Target, an HTH hxlR-type domain-containing protein from Bacteria: MQQVPYVCGLAPAIDVISGKWKALLLWAIAEKPCRFGELKRAVPGITEKMLIQHLRELEADGIVHREVFHEIPPKVVYSATELGASLNKALEPLGAWGDAHITEISARRQRKASAISHGSESM

Starting binder, a 63-residue minibinder: MREVIKVGNFLLFIIQEPDGSFRVKKWVDTPNGEYEKTAEKIIKASSPEELKRKVEEIGREWQ

Predicted starting complex, target first:
């Protein structure tokens, strides 16, 4: 059993939404109740396997609520819990930071990629 | 407070606002499998029992 040292809340909060798609899924689910297909369309490029896994993890962390309505056929609806909605709200300033700076960050990454092709001039 | 309730063929989504009021939204299933909001109303309730009663009235009204 490993003792956890004192840490600020940042690392565990980031861990909850870690990976490529969890933050985007939370953003979609916080706005409205969603079905599985709706979420898959909202996050292009995610596989069904990854979507299922992420929803399971978000549900286990108490971020997402999964409701099954027993009609014919059964309907499964995902929504953000109060905890999930509060996390989404806490992420808004981070999103704003990204909006303000991602163009420069992307440009820096592009310059690095070009430099790796060193010595390759169009001459 | 965030709650999803099924009423007939639509969903009610209830959210408590910062001022303590409750926003009730009607979400209807569409042929493309996406929920679409078709109505909303802000109500006040001073107890869980009053909230439940008012939400049930809205559910009946919006059918």
């Amino acid at each position: 059993m490993q003792q956890v040292p004192y840490v600020c809340g940042l690392a565990p909060a980031i861990d909850v939404i870690s990976g490529k798609w969890k933050a985007l899924l939370l953003w979609a689910i916080a706005e409205k109740p969603c079905r599985f297909g709706e979420l898959k369309r909202a996050v292009p490029g995610i596989t069904e396997k990854m979507l299922i896994q992420h929803l399971r993890e978000l549900e286990a962390d108490g971020i997402v609520h999964r409701e099954v309505f027993h009609e014919i056929p059964p309907k499964v609806v995902y929504s953000a819990t109060e905890l999930g909605a509060s996390l989404n709200k806490a992420l808004e300033p981070l999103g704003a930071w990204g909006d303000a700076h991602i163009t420069e960050i992307s440009a820096r990454r592009q310059r690095k990629a070009s430099a790796i092709s060193h010595g390759s001039e169009s001459m | 407070m965030r709650e999803v309730i099924k009423v007939g063929n639509f969903l009610l989504f209830i959210i408590q606002e910062p001022d303590g009021s409750f926003r009730v939204k009607k979400w209807v299933d569409t042929p493309n499998g996406e929920y679409e909001k078709t109505a909303e109303k802000i109500i006040k309730a001073s107890s869980p029992e009053e909230l439940k009663r008012k939400v049930e009235e809205i559910g009946r009204e919006w059918q």

HxlR-type proteins are bacterial transcription regulators that bind DNA through a helix-turn-helix fold. The site on this one mixes greasy and charged surface. P33, F69 and V77 of the target offer hydrophobic contact, with the aliphatic part of K32 beside P33. Around them sit charged side chains: K32, R35, R41 and K75 are positive, while E38, E71 and E82 are negative. The starting binder met this surface with its N-terminal end and four strands. Every pose and every binding outcome described here was computed by models, and none of it was measured at the bench.

## L11→G/E34→P

Judged against the running best, here the starting design, L11→G/E34→P was predicted to confer diminished binding to the target. L11, on the binder's second strand, had rested against the target's P33, F69 and V77. E34, on the fourth strand, had paired with R41 in a salt bridge while lying close to the like-charged E38. The model did not settle on a reliable pose for the candidate, so its new contacts are unknown. Glycine has no side chain to cover a greasy patch and proline has no charge to offer R41, which may explain the loss, though the two changes were not separated. The starting design was kept.

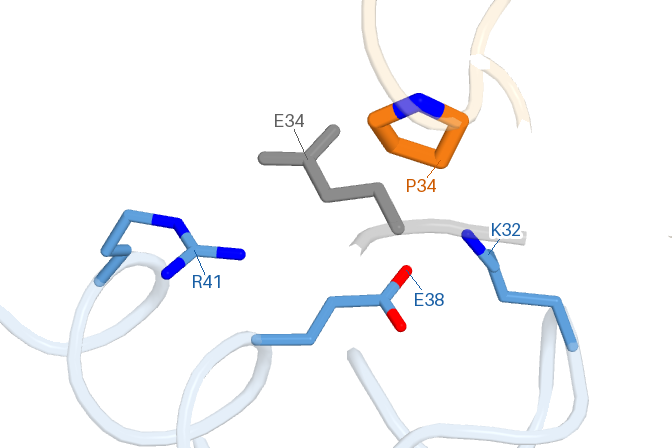
Close-up of E34→P laid onto the earlier design's pose, with the old side chain in gray, the new one in orange and the target's K32, E38 and R41 in blue. Only one of the repeated predictions is pictured each time, with dashes for its possible hydrogen bonds; the text counts only contacts that most of the models share.

## N32→F

Once N32→F was introduced, the binder became, by prediction, a weaker binder. N32 sits in a loop of the binder, where its backbone hydrogen-bonded to the target's R41. With phenylalanine there, the modelled placement was too uncertain to say whether that bond survived. The backbone made the contact, so any effect of the side chain was probably indirect; a bulky aromatic ring may simply suit this loop poorly. The change was dropped.

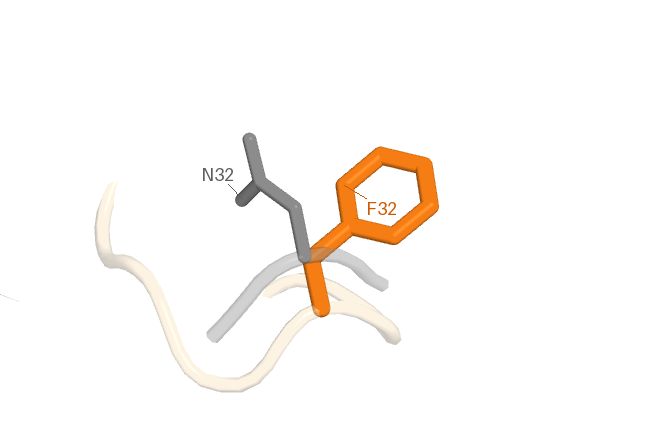
Close-up of N32→F laid onto the earlier design's pose, with no target residue close enough to be drawn.

## K6→M/W27→M

K6→M/W27→M made the predicted binding weaker. K6, on the first strand, had formed a salt bridge with the target's E71 and lain against F69. W27, on the third strand, had covered K32 and P33. No trustworthy interface emerged for the double change. Methionine is greasy but uncharged, so it cannot pair with E71, and it lacks the flat aromatic face of tryptophan. Either loss could have mattered, and this candidate cannot say which. The starting design still stood as the best so far.

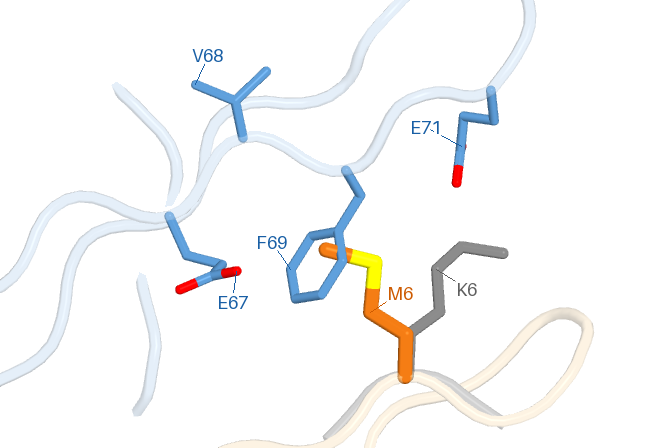
Close-up of K6→M laid onto the earlier design's pose, with the target's E67, V68, F69 and E71.

## E34→D/Y35→W

Judged against the running best, E34→D/Y35→W was expected to confer diminished binding to the target. E34 was the salt-bridge partner of the target's R41. Its neighbor Y35 touched R35 and V77 with its side chain and hydrogen-bonded to K32 through its backbone. The candidate's own contacts could not be read with confidence. Aspartate keeps the negative charge but is shorter, while tryptophan is larger than tyrosine, so a change in size at either position may have disturbed the fit. Neither change can be blamed alone, and neither was carried forward.

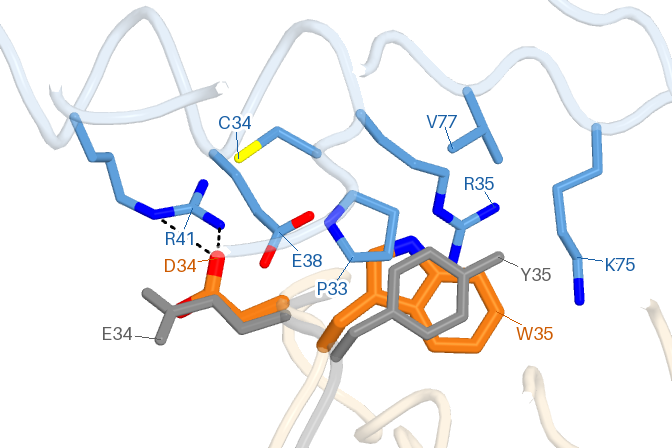
Close-up of E34→D and Y35→W, with the target's P33, C34, R35, E38, R41, K75 and V77.

## W27→S

Once W27→S was introduced, the binder became a weaker binder in the model's estimate. This change tested position 27 by itself. The tryptophan had lain over the target's K32 and P33; for serine, the model gave no dependable arrangement. Serine is small and polar, so the likeliest reason is that it cannot replace the broad hydrophobic contact that the aromatic ring made with P33. W27 stayed in place.

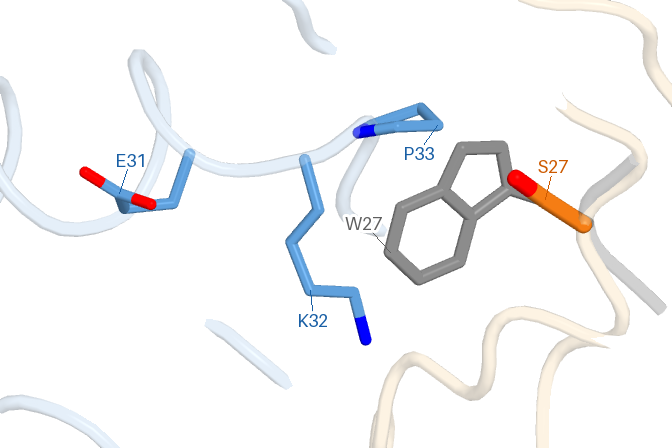
Close-up of W27→S laid onto the earlier design's pose, with the target's E31, K32 and P33.

## K6→H/G33→F

K6→H/G33→F made the computed binding weaker. K6 again gave up its place opposite the target's E71 and F69. G33, at the start of the fourth strand, had hydrogen-bonded to R35 through its backbone. What replaced these contacts remained unresolved. Histidine usually carries less positive charge than lysine, which would weaken its attraction to E71, and phenylalanine is far bulkier than glycine. The result belongs to the pair, and the starting design was retained.

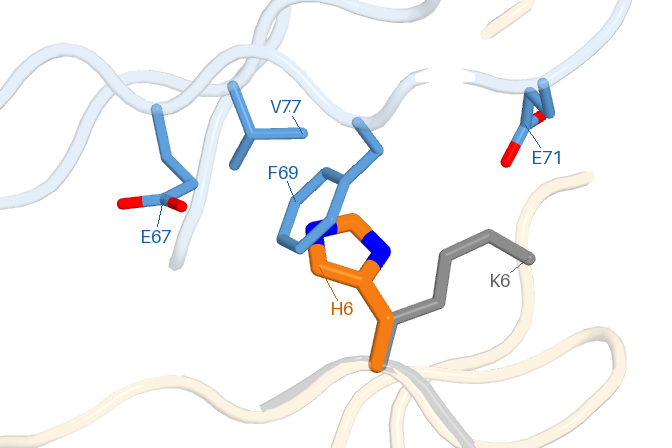
Close-up of K6→H laid onto the earlier design's pose, with the target's E67, F69, E71 and V77.

## R2→E/D29→N

Judged against the running best, R2→E/D29→N was predicted to confer diminished binding to the target. The side chain of R2, on the first strand, had hydrogen-bonded to the backbone of the target's A30 and A80 and lain against E82 and A85. D29, on the third strand, had formed salt bridges with R35 and K75. The modelled complex was too uncertain to show what followed. Both changes work against the local charges: glutamate puts a negative charge beside E82, and asparagine takes one away from R35 and K75. How much each contributed is not known. Both were discarded.

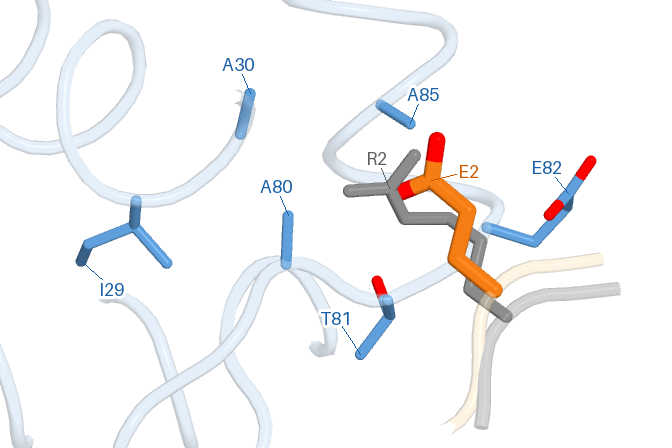
Close-up of R2→E laid onto the earlier design's pose, with the target's I29, A30, A80, T81, E82 and A85.

## K6→I/N32→M

Once K6→I/N32→M was introduced, the binder became a weaker binder, again by prediction. The change removed the lysine that bridged to the target's E71 and altered the loop residue whose backbone bonded to R41. No firm set of new contacts came out of the modelling. Isoleucine could still touch F69 but has no charge for E71, a plausible cost, although the loop change may have contributed too. The starting design remained the reference.

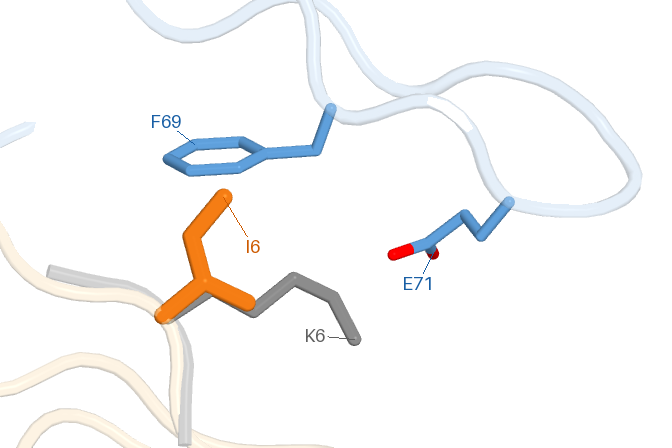
Close-up of K6→I laid onto the earlier design's pose, with the target's F69 and E71.

## F13→N

F13→N made the predicted binding stronger. F13, on the second strand, had rested against the target's P33, and N13 kept only a marginal contact there. The side chain of R2 also lost its hydrogen bond to the backbone of A80. On paper the candidate had less interface than before, so the contacts do not explain the gain. They suggest only that the phenylalanine's contact with P33 was dispensable. F13→N was carried forward, making this the best design so far.

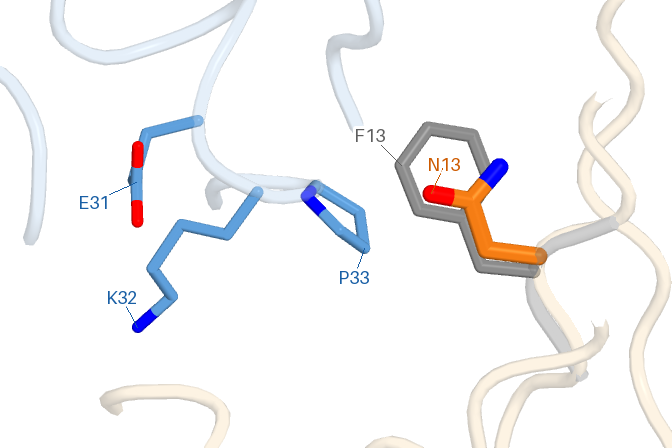
Close-up of F13→N, with the target's E31, K32 and P33.

## Y35→L

Judged against the running best, now carrying N13, Y35→L was predicted to confer improved binding to the target. Position 35 kept its backbone hydrogen bonds to the target's K32 and E38 and its side-chain contact with R35 and V77. Leucine also reached P33 and C34. Elsewhere, N13 now rested against P33 while L11 let go of it, and R2 bonded to the backbone of A80 instead of A30. Leucine is greasier than tyrosine, which probably suits the hydrophobic surface of P33 and V77. The change was kept.

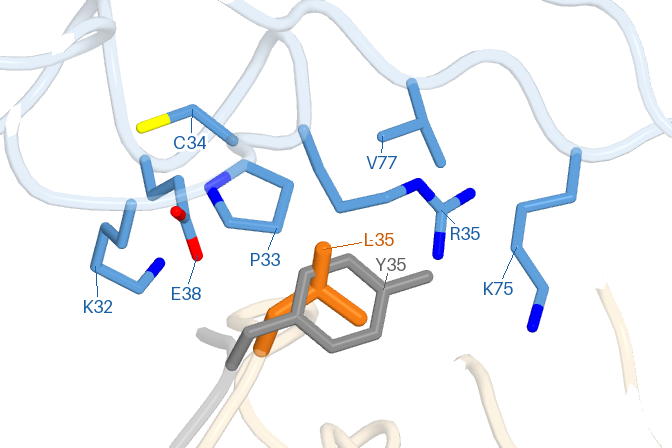
Close-up of Y35→L, with the target's K32, P33, C34, R35, E38, K75 and V77.

## M1→I

Once M1→I was introduced, the binder became a far weaker binder, according to the prediction. M1 lies in the loop at the binder's N-terminus, and its backbone hydrogen-bonded to the target's E82. The modelled pose of the isoleucine version was not reliable enough to show whether that bond held. Isoleucine is about as greasy as methionine, so loss of hydrophobic character is an unlikely cause, and the contacts offer no other. M1 was restored.

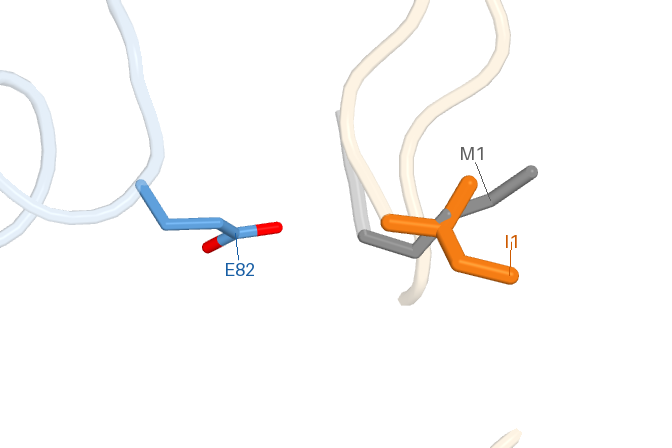
Close-up of M1→I, with the target's E82.

## M1→N

M1→N made the computed binding much weaker. This time the pose could be read, and the backbone of N1 still hydrogen-bonded to the target's E82, just as M1 had. The listed contact was unchanged, so it cannot account for so large a drop. Keeping that bond was evidently not enough to preserve the prediction, and the reason is open. The design with N13 and L35 remained the best so far.

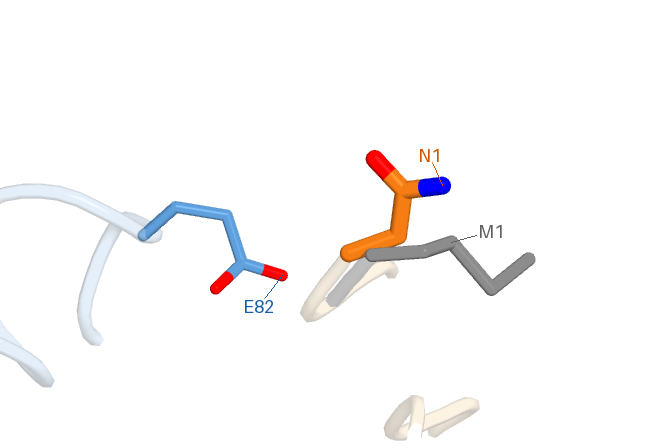
Close-up of M1→N, with the target's E82.

## R2→E

Judged against the running best, R2→E was predicted to confer greatly diminished binding to the target. Here the change stood alone. R2 had bonded through its side chain to the backbone of the target's A80 and through its own backbone to E82, with further contact to E82 and A85. The model found no dependable replacement for this arrangement. Reversing the charge next to E82 most likely turned attraction into repulsion. R2 was kept.

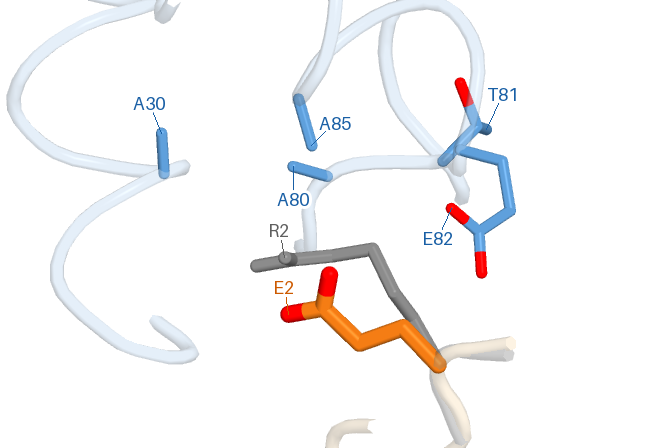
Close-up of R2→E laid onto the earlier design's pose, with the target's A30, A80, T81, E82 and A85.

## W27→F/N32→Q

Once W27→F/N32→Q was introduced, the binder became, by prediction, a tighter binder. F27 still covered the target's K32 and P33, and the backbone of Q32 still hydrogen-bonded to R41. V4, on the first strand, gained contact with P33. Phenylalanine is smaller than tryptophan but still aromatic, and glutamine is polar like asparagine, so both changes probably preserved what each position was doing. The gain belongs to the pair, since neither was tried alone. Both were carried forward.

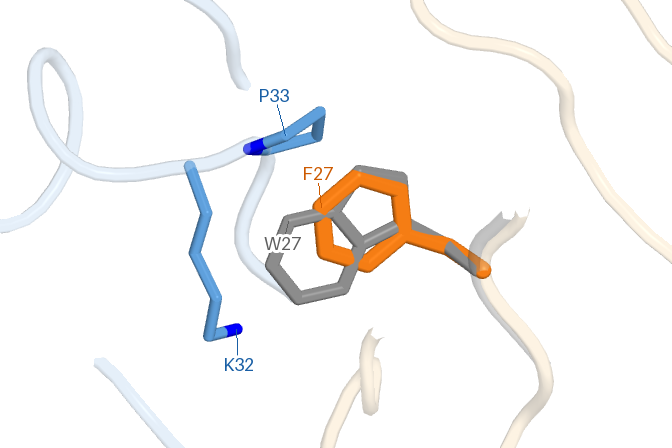
Close-up of W27→F, with the target's K32 and P33.

## F27→E/L35→W

F27→E/L35→W made the expected binding much weaker. F27 had lain against the target's K32 and P33, and L35 had reached across P33, C34, R35 and V77. No convincing placement was found for either new side chain. Glutamate is charged and not aromatic, making it a poor substitute for hydrophobic contact with P33, while tryptophan is much larger than leucine. The two effects cannot be divided. F27 and L35 stayed.

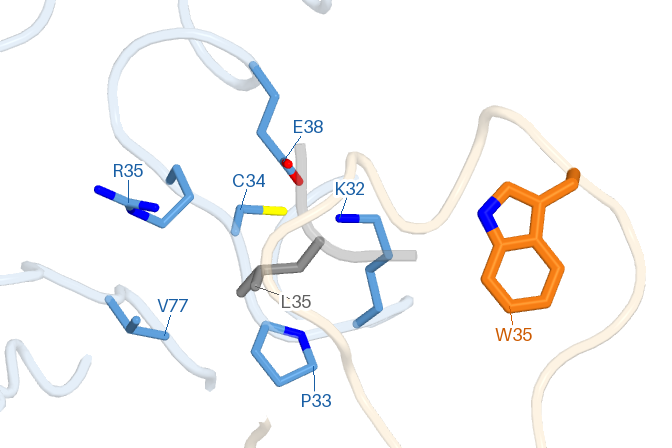
Close-up of L35→W laid onto the earlier design's pose, with the target's K32, P33, C34, R35, E38 and V77.

## Q32→W

Judged against the running best, Q32→W was predicted to confer greatly diminished binding to the target. The backbone of Q32 had hydrogen-bonded to the target's R41. W32 held no lasting contact with the target, the binder shifted in its modelled pose, and L11 came away from V77. The bulk of tryptophan probably does not fit this loop's place at the interface. The change was rejected.

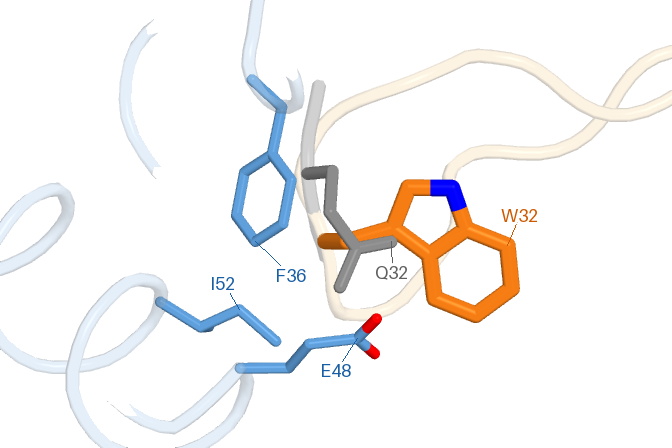
Close-up of Q32→W, with the old binder laid onto the new pose and the target's F36, E48 and I52.

## The final design

The overall best was therefore the design carrying F13→N, Y35→L, W27→F and N32→Q, predicted to bind far better than the start, with a confidently modelled interface.

Final binder: MREVIKVGNFLLNIIQEPDGSFRVKKFVDTPQGELEKTAEKIIKASSPEELKRKVEEIGREWQ

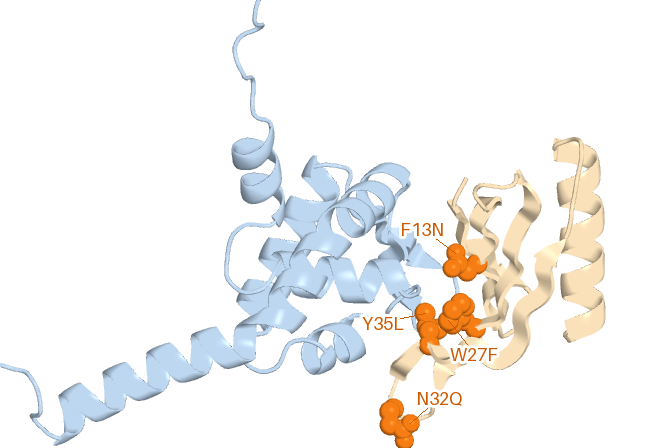
The whole final complex, with the target in pale blue, the binder in pale orange and the side chains that differ from the start as orange spheres.

## What this target wants from a binder

The predictions favor a greasy center with charges matched around it. At the target's P33 and V77, leucine at binder position 35 did better than tyrosine, while tryptophan appeared there only in losing pairs. Position 27 favors an aromatic side chain over K32 and P33: phenylalanine served in a winning pair, serine failed alone, and methionine and glutamate failed in company. L11 also belongs to this greasy surface, though its one replacement, glycine, was never tested alone.

Around that center, R2 should stay positive near E82, the best-supported charge lesson here, because its reversal failed alone as well as in a pair. K6 opposite E71, D29 opposite R35 and K75, and E34 opposite R41 look worth keeping for the same reason, but their replacements were always tested alongside other changes.

At position 32, the predictions favor a modest polar side chain and disfavor large aromatic ones, since phenylalanine and tryptophan each failed alone. Position 13 tolerates asparagine in place of phenylalanine, so not every greasy contact with P33 is worth defending. M1 is best left alone: both replacements were predicted to be very costly, for reasons the contacts do not reveal.